# Side-chain replacements in a minibinder against Holospora RuvC

The target was the crossover junction endodeoxyribonuclease RuvC from Holospora.

Target sequence: MYGRVRSSKFFGDRKLSIFCERRILGLDPGLNYTGWAIISTHSVDRFVCKAFGRIKTNKAQDISMRLVHIHEALLSVCQTWTPHCAAVEQIFVNANPNSSLKLGLARGVALMTPGCFKISVTEYSANTIKKSVTGSGHASKEQVLQMLQRIFHTTPPSYDCSDALAVALCHGFHQK

Starting minibinder: MAEELKEFKALLIRRRKRLKEKRDSSDGGMANYYKNMIDITEHAIALTKEMIVEAEEEEARAQ

A model of the two together, with the target as the first chain:
Amino acid sequence: MYGRVRSSKFFGDRKLSIFCERRILGLDPGLNYTGWAIISTHSVDRFVCKAFGRIKTNKAQDISMRLVHIHEALLSVCQTWTPHCAAVEQIFVNANPNSSLKLGLARGVALMTPGCFKISVTEYSANTIKKSVTGSGHASKEQVLQMLQRIFHTTPPSYDCSDALAVALCHGFHQK
Amino acid sequence: MAEELKEFKALLIRRRKRLKEKRDSSDGGMANYYKNMIDITEHAIALTKEMIVEAEEEEARAQ
């Protein structure tokens, strides 16, 4: 005799996520340096830092080739770590249009690349990220780094890495 | 299905208690971390309660 059980179809994907490992990609885009971090959570047990890195582009190359470099590096990160979701810090365009455009180009590639894997990217304000990590929306970058060291038992080697790790943790607290 | 979910809910409730104890024994920065962990644990408990109700209703309809 036989039977088939389809218990997972009774619940939506969101509800099932509380039983499974979830991996979050944090992003700190920049044309010169792009930071990334991967954290993991399972059934709201705890957050674990799995990996982080910094993508450095060659300033001597055409901007198109620098963007390809960022894209290819982030493709490799997504292929290696298979994140379920991603997060990035919000930006505001300032009065310096050239630097804002270059940041916007790097940011566009950093957002597009997870999209190739159908990974959605959520944006958070700097205030929300700092408040999530330290309890204060006015924390310095050093205070954020010190809290990440205490939480994850690791020392990110640059602020690009720690900023990426911070936004990933922020998303871990705010995911729905 | 419903019994497995009730066991999971019991685990989450015990975890919430341990997190509250850790928050109360920690300084401001780590207390903030544990507060955030408590908040997501409470959301998971609420979601698990919904799943238990749905599972019990499905089991009742199957009879």

All structures here were computer models, and all binding outcomes were predictions drawn from them, not measurements.

## Round 1: F to E at position 8, I to L at position 40, L to M at position 47

Predicted binding strength for this variant was higher than for the starting design, and it became the current lead. On the binder's first helix, F8 had rested against target I18 and F19, while E8 kept only F19. On the second helix, L40 met target F47 and F173, as isoleucine had, and position 47 traded target K15 for R14 while retaining I18. Binder R15 also gained a hydrogen bond to the target's S43 backbone. This round alone could not apportion the credit.

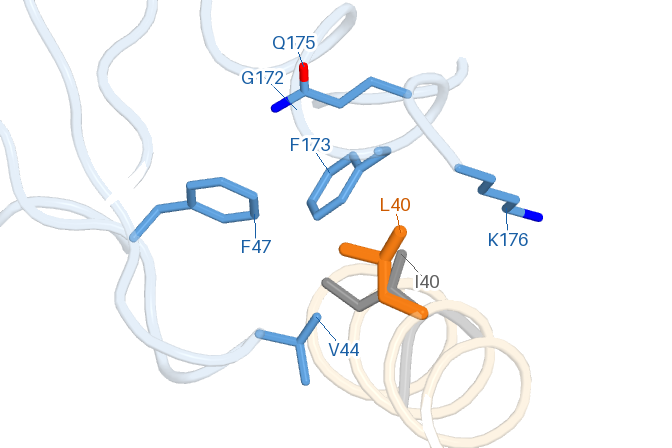
I to L at position 40 near target F47 and F173, with the old side chain gray, the new one orange and target residues blue. Here and below, any dashes link polar atoms that lie close in one sampled model; some don't hold up in repeat predictions, and the text doesn't count them.

## Round 2: L to I at position 40

Taken alone, this reversal was predicted to bind less tightly than the current lead, so L40 stayed. Both isomers touched target F47 and F173, and the contacts did not explain the difference. Isoleucine branches closer to the backbone, which may have suited this aromatic surface less well.

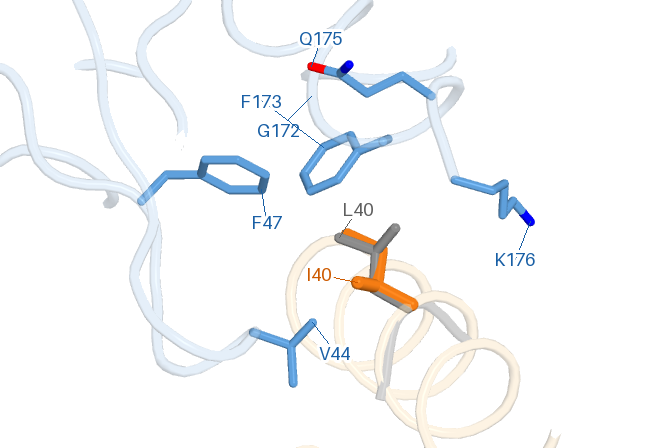
L to I at position 40, beside target F47 and F173.

## Round 3: M to F at position 1, R to M at position 15, N to F at position 32

With these replacements, the modelled binder gripped the target far worse, and the lead stood. Binder F1 lost a marginal contact with target K15, and M15 gave up arginine's hydrogen bond to the target's S43 backbone. Binder F32 lay against target K131, S132 and G135, but its ring could not reproduce asparagine's hydrogen bond to the S132 backbone. The binder shifted, and its N36 lost hold of that backbone too. Lost polar anchoring was a plausible cause.

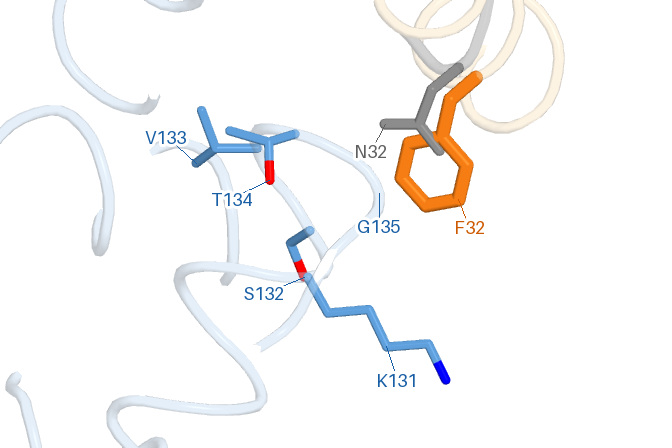
N to F at position 32, beside target K131, S132 and G135.

## Round 4: Y to L at position 33, M to S at position 37

What this pair did to predicted binding was reduce it sharply, and neither replacement was kept. In the lead, binder Y33 had hydrogen-bonded to the target's F47 backbone and lain against I151 and F173, while binder M37 covered target F47 and F173. The variant could not be placed reliably on the target. Shrinking both side chains probably left too little to cover this hydrophobic patch.

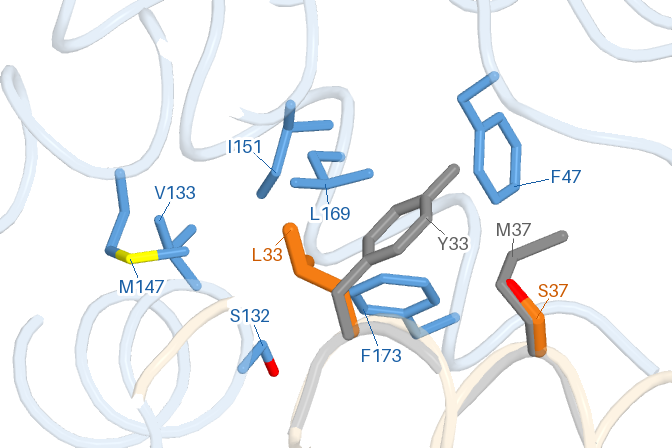
Y to L at position 33 and M to S at position 37, laid onto the earlier pose near target F47, I151 and F173.

## Round 5: M to Q at position 47, T to W at position 48, E to W at position 54

The predicted grip of this variant loosened, leaving the lead unchanged. Binder Q47 lost methionine's contacts with target R14 and I18 and only grazed K176. Binder W48 reached target L16 and I18, but W54 forfeited glutamate's salt bridge to target R6 and its contact with F11. Binder R15 also lost its bond to target S43. The new hydrophobic contacts apparently did not repay these losses.

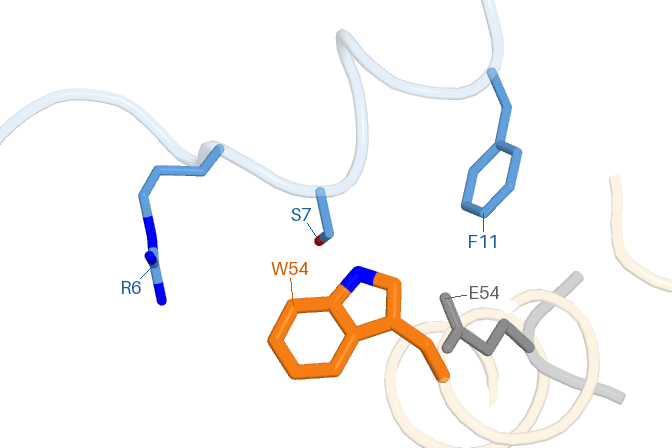
E to W at position 54, beside target R6, S7 and F11.

## Round 6: M to R at position 37

Here a single replacement on the second helix was examined. Predicted binding was enhanced by it, and the variant became the current lead. Methionine had lain against target F47 and F173, whereas arginine formed a salt bridge with target D45 and a hydrogen bond to its backbone. Binder R15 and L40 also engaged D45, although binder Y33 lost its bond to the target's F47 backbone. Pairing a long, positive side chain with this acidic loop residue seemed worth more than methionine's packing.

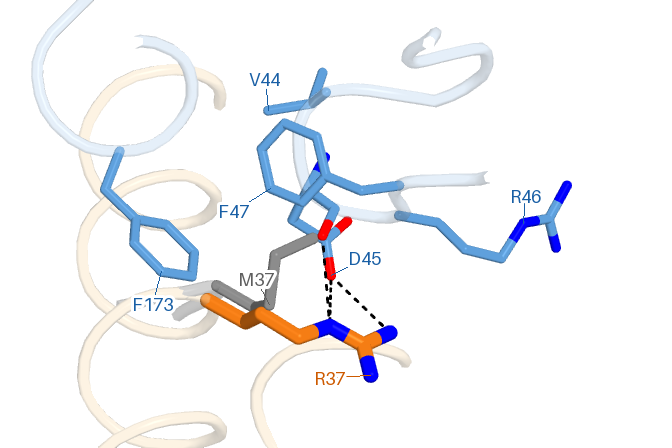
M to R at position 37, near target D45, F47 and F173.

## Round 7: L to Y at position 40

Computed binding strength for the Y40 variant was far lower than for the current lead, so leucine remained. Leucine had touched target D45, F47 and F173, while tyrosine met V44 and F47. Binder R15 lost its salt bridge to target D45, and binder R37 its bond to that residue's backbone. The large, rigid ring probably fitted poorly and disturbed its neighbours.

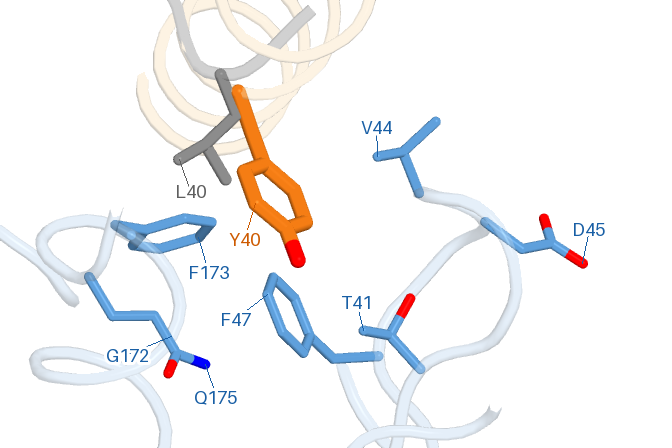
L to Y at position 40, among target V44, D45, F47 and F173.

## Round 8: L to I at position 40, H to D at position 43

Taken together, these replacements were expected to bind far less tightly than the current lead, and were dropped. No dependable bound arrangement emerged. In the lead, binder L40 had met target D45, F47 and F173, and binder H43 had rested on target K176. Aspartate might have been expected to suit a lysine, but isoleucine had already fared worse in round 2, so aspartate's own effect stayed unclear.

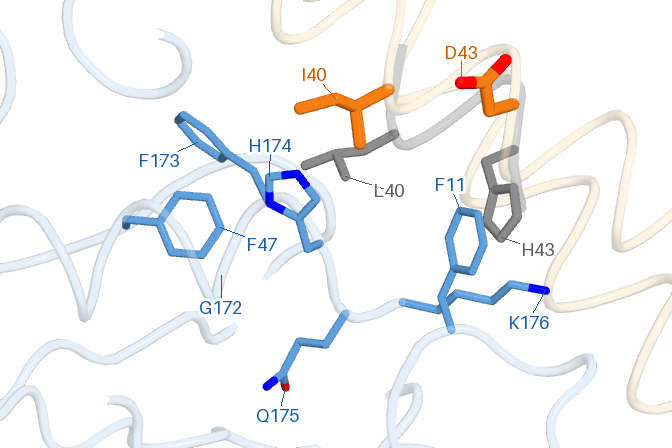
L to I at position 40 and H to D at position 43, near target F47, F173 and K176.

## Round 9: L to S at position 5

With S5, the binder was predicted to grip the target about the same, and the lead was retained. Leucine had contacted target F11, whereas the small, polar serine merely brushed target R14 in a shifted pose. That hydrophobic contact near the start of the first helix appeared dispensable.

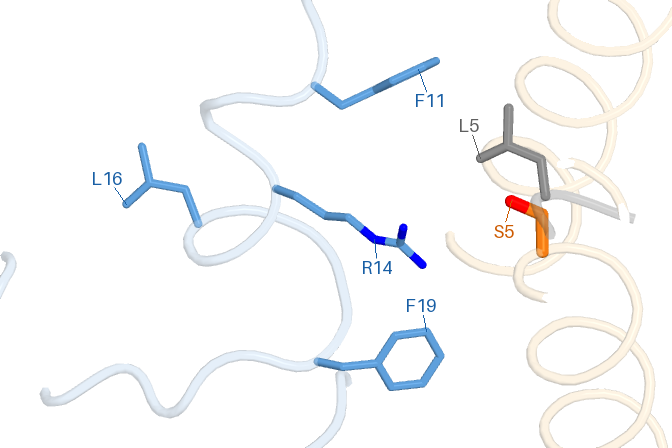
L to S at position 5, near target F11 and R14.

## Round 10: M to Q at position 30, M to L at position 51, E to Q at position 58

What these replacements did to modelled binding was weaken it greatly, and the lead stood. The model found no convincing placement for the variant. Binder M30 had lain against target M147 and R150, and binder M51 against target K15, while binder E58 had no lasting partner. Losing the flexible, nonpolar methionines may have mattered, but no single replacement could be blamed.

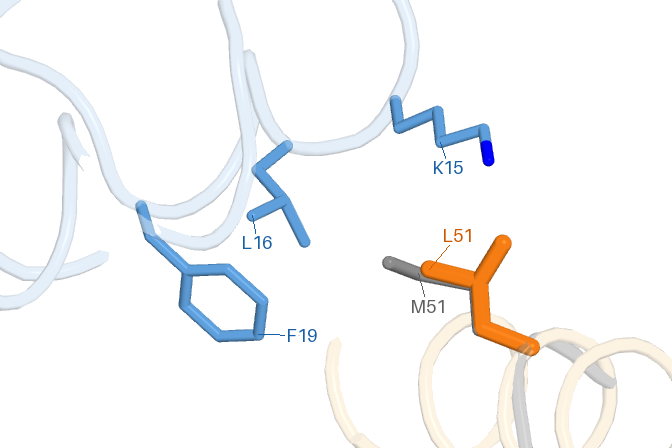
M to L at position 51, laid onto the earlier pose near target K15, L16 and F19.

## Round 11: R to H at position 15, T to V at position 41

The predicted grip of this variant tightened, and it became the current lead. Binder R15 had bonded to the target's S43 backbone and formed a salt bridge with D45. The shorter H15 hydrogen-bonded to D45 and set its ring against target F11. Binder V41, with a methyl in place of threonine's hydroxyl, settled against target D45, which T41 had only skimmed.

The binder also moved. Its E7 and E8 formed salt bridges with target R14, and E8 traded target F19 for L16, while binder L5 left target F11 and binder M30 left target M147. The gain may have come from this reseating as much as from either side chain.

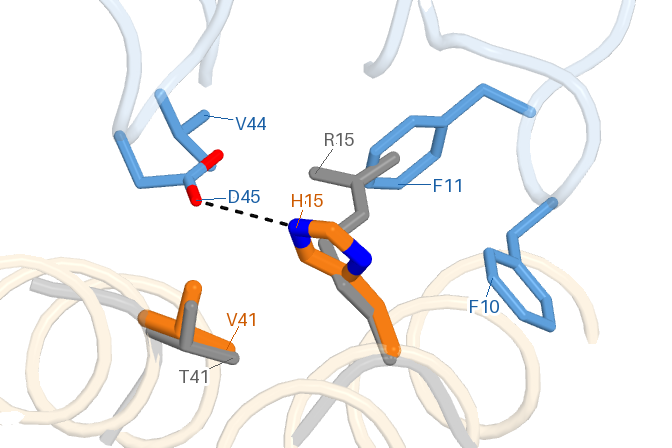
R to H at position 15 and T to V at position 41, near target F11 and D45, with the old binder laid onto the new pose.

## Round 12: N to Y at position 32, Y to M at position 33

Here two adjacent replacements were examined. Predicted binding was greatly diminished by them, and both were discarded. Binder N32 had hydrogen-bonded to the backbone of target K131 and S132, whereas Y32 only leaned on K131 and G135. Binder M33 kept tyrosine's partners, target I151 and F173. The pose moved, breaking the salt bridges from binder E7 and E8 to target R14. As in round 3, a ring at position 32 seemed a poor substitute for a small amide, though neither round isolated it.

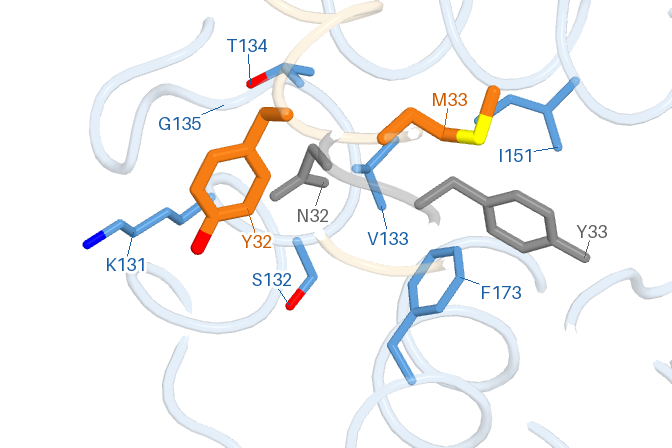
N to Y at position 32 and Y to M at position 33, near target K131, S132, I151 and F173.

## Round 13: L to M at position 11, L to M at position 40, M to F at position 47

Modelled binding strength for this variant was lower than for the current lead, which stayed. Binder M11 lost leucine's contact with target F11, M40 kept target D45, F47 and F173, and binder F47 pressed more fully on target I18. The binder shifted, and its E7 and E8 parted from target R14. Even replacements that stayed hydrophobic could apparently unsettle the first helix.

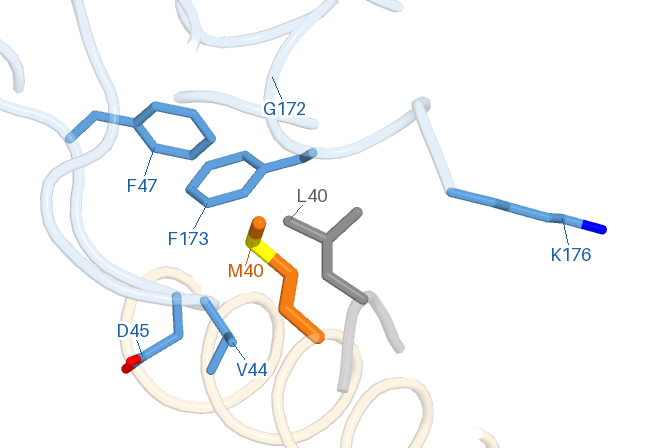
L to M at position 40, beside target D45, F47 and F173.

## Round 14: N to D at position 32, Y to F at position 33

Taken as a pair, these replacements were predicted to bind much less tightly, and the lead was unchanged. The variant had no trustworthy bound pose. Unlike binder N32, aspartate could not normally donate side-chain hydrogen bonds to the backbone carbonyls of target K131 and S132. Phenylalanine retained the ring that had met target I151 and F173 but lacked the hydroxyl. The missing amide was the likelier cause, though this was an inference.

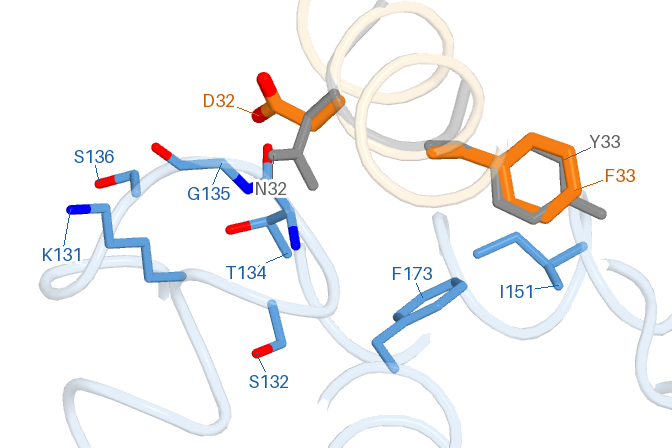
N to D at position 32 and Y to F at position 33, laid onto the earlier pose near target K131, S132, I151 and F173.

## Round 15: L to F at position 40, A to G at position 44

With F40 and G44, the binder was computed to grip the target far worse, so both were set aside. Its position on the target was unresolved. Phenylalanine may have crowded leucine's site by target F47 and F173, echoing tyrosine in round 7. Glycine removed the methyl that had touched target V44 and may also have destabilized the helix.

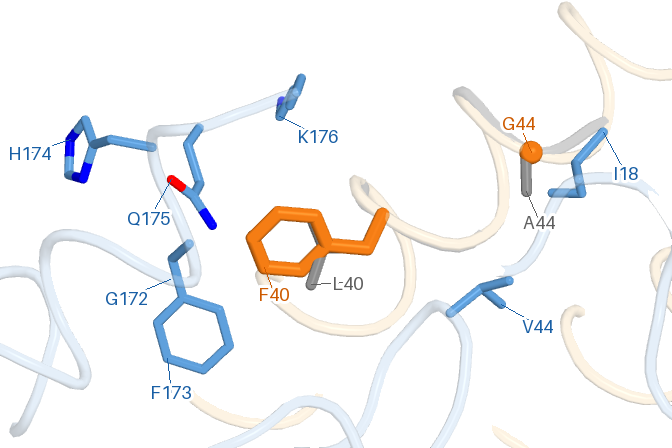
L to F at position 40 and A to G at position 44, laid onto the earlier pose near target V44 and F173.

## Round 16: L to E at position 11, K to E at position 20, T to V at position 48

What these replacements did to predicted binding was essentially nothing, and the lead was kept. Binder E11 lost leucine's contact with target F11, position 20 had no stable partner before or after, and binder V48 gained target F19. The pose shifted, and binder E7 and E8 lost target R14. The contacts did not explain the even result, but it suggested that those salt bridges were not indispensable.

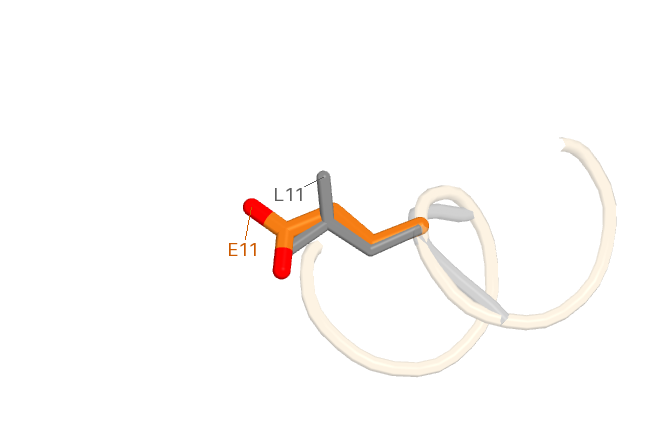
L to E at position 11, with the old binder laid onto the new pose and no target residue close enough to draw.

## The final design

The best design overall came from round 11, carrying E8, H15, R37, L40, V41 and M47 as its changes. It was predicted to bind far better than the starting design, with a confidently modelled interface.

Final sequence: MAEELKEEKALLIRHRKRLKEKRDSSDGGMANYYKNRIDLVEHAIAMTKEMIVEAEEEEARAQ

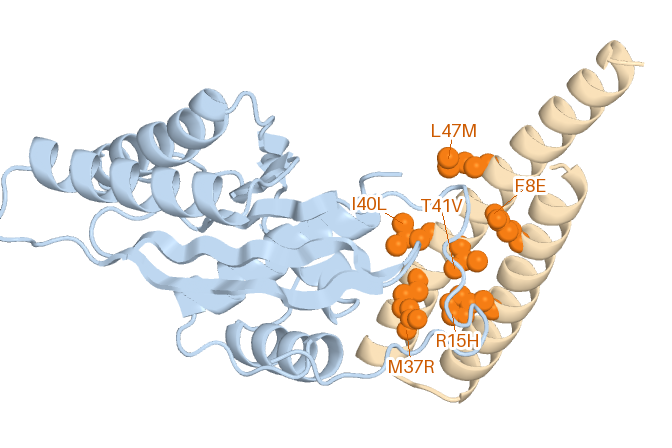
The final complex, with the target pale blue, the binder pale orange and side chains that differ from the start as orange spheres.

## What this target wants from a binder

The predictions favored an interface carried by the binder's second helix. The clearest preferences, each tested alone, were leucine at position 40, against target F47 and F173, and arginine at position 37, paired with target D45. They also favored keeping the amides of binder N32 and N36 at the target backbone around S132, and binder Y33 against target I151 and F173, although positions 32 and 33 changed only alongside others and position 36 never changed.

Binder H15 and V41 were favored as a pair near target D45. The rest of the first helix seemed more forgiving, since its salt bridges to target R14 and its leucines at positions 5 and 11 could be lost without a clear predicted cost.

The predictions argued against isoleucine or an aromatic ring at binder position 40, and, less directly, against a ring or an acid at position 32 or shrinking positions 33 and 37 together. Added hydrophobic bulk was not favored where it came at the expense of hydrogen bonds or salt bridges.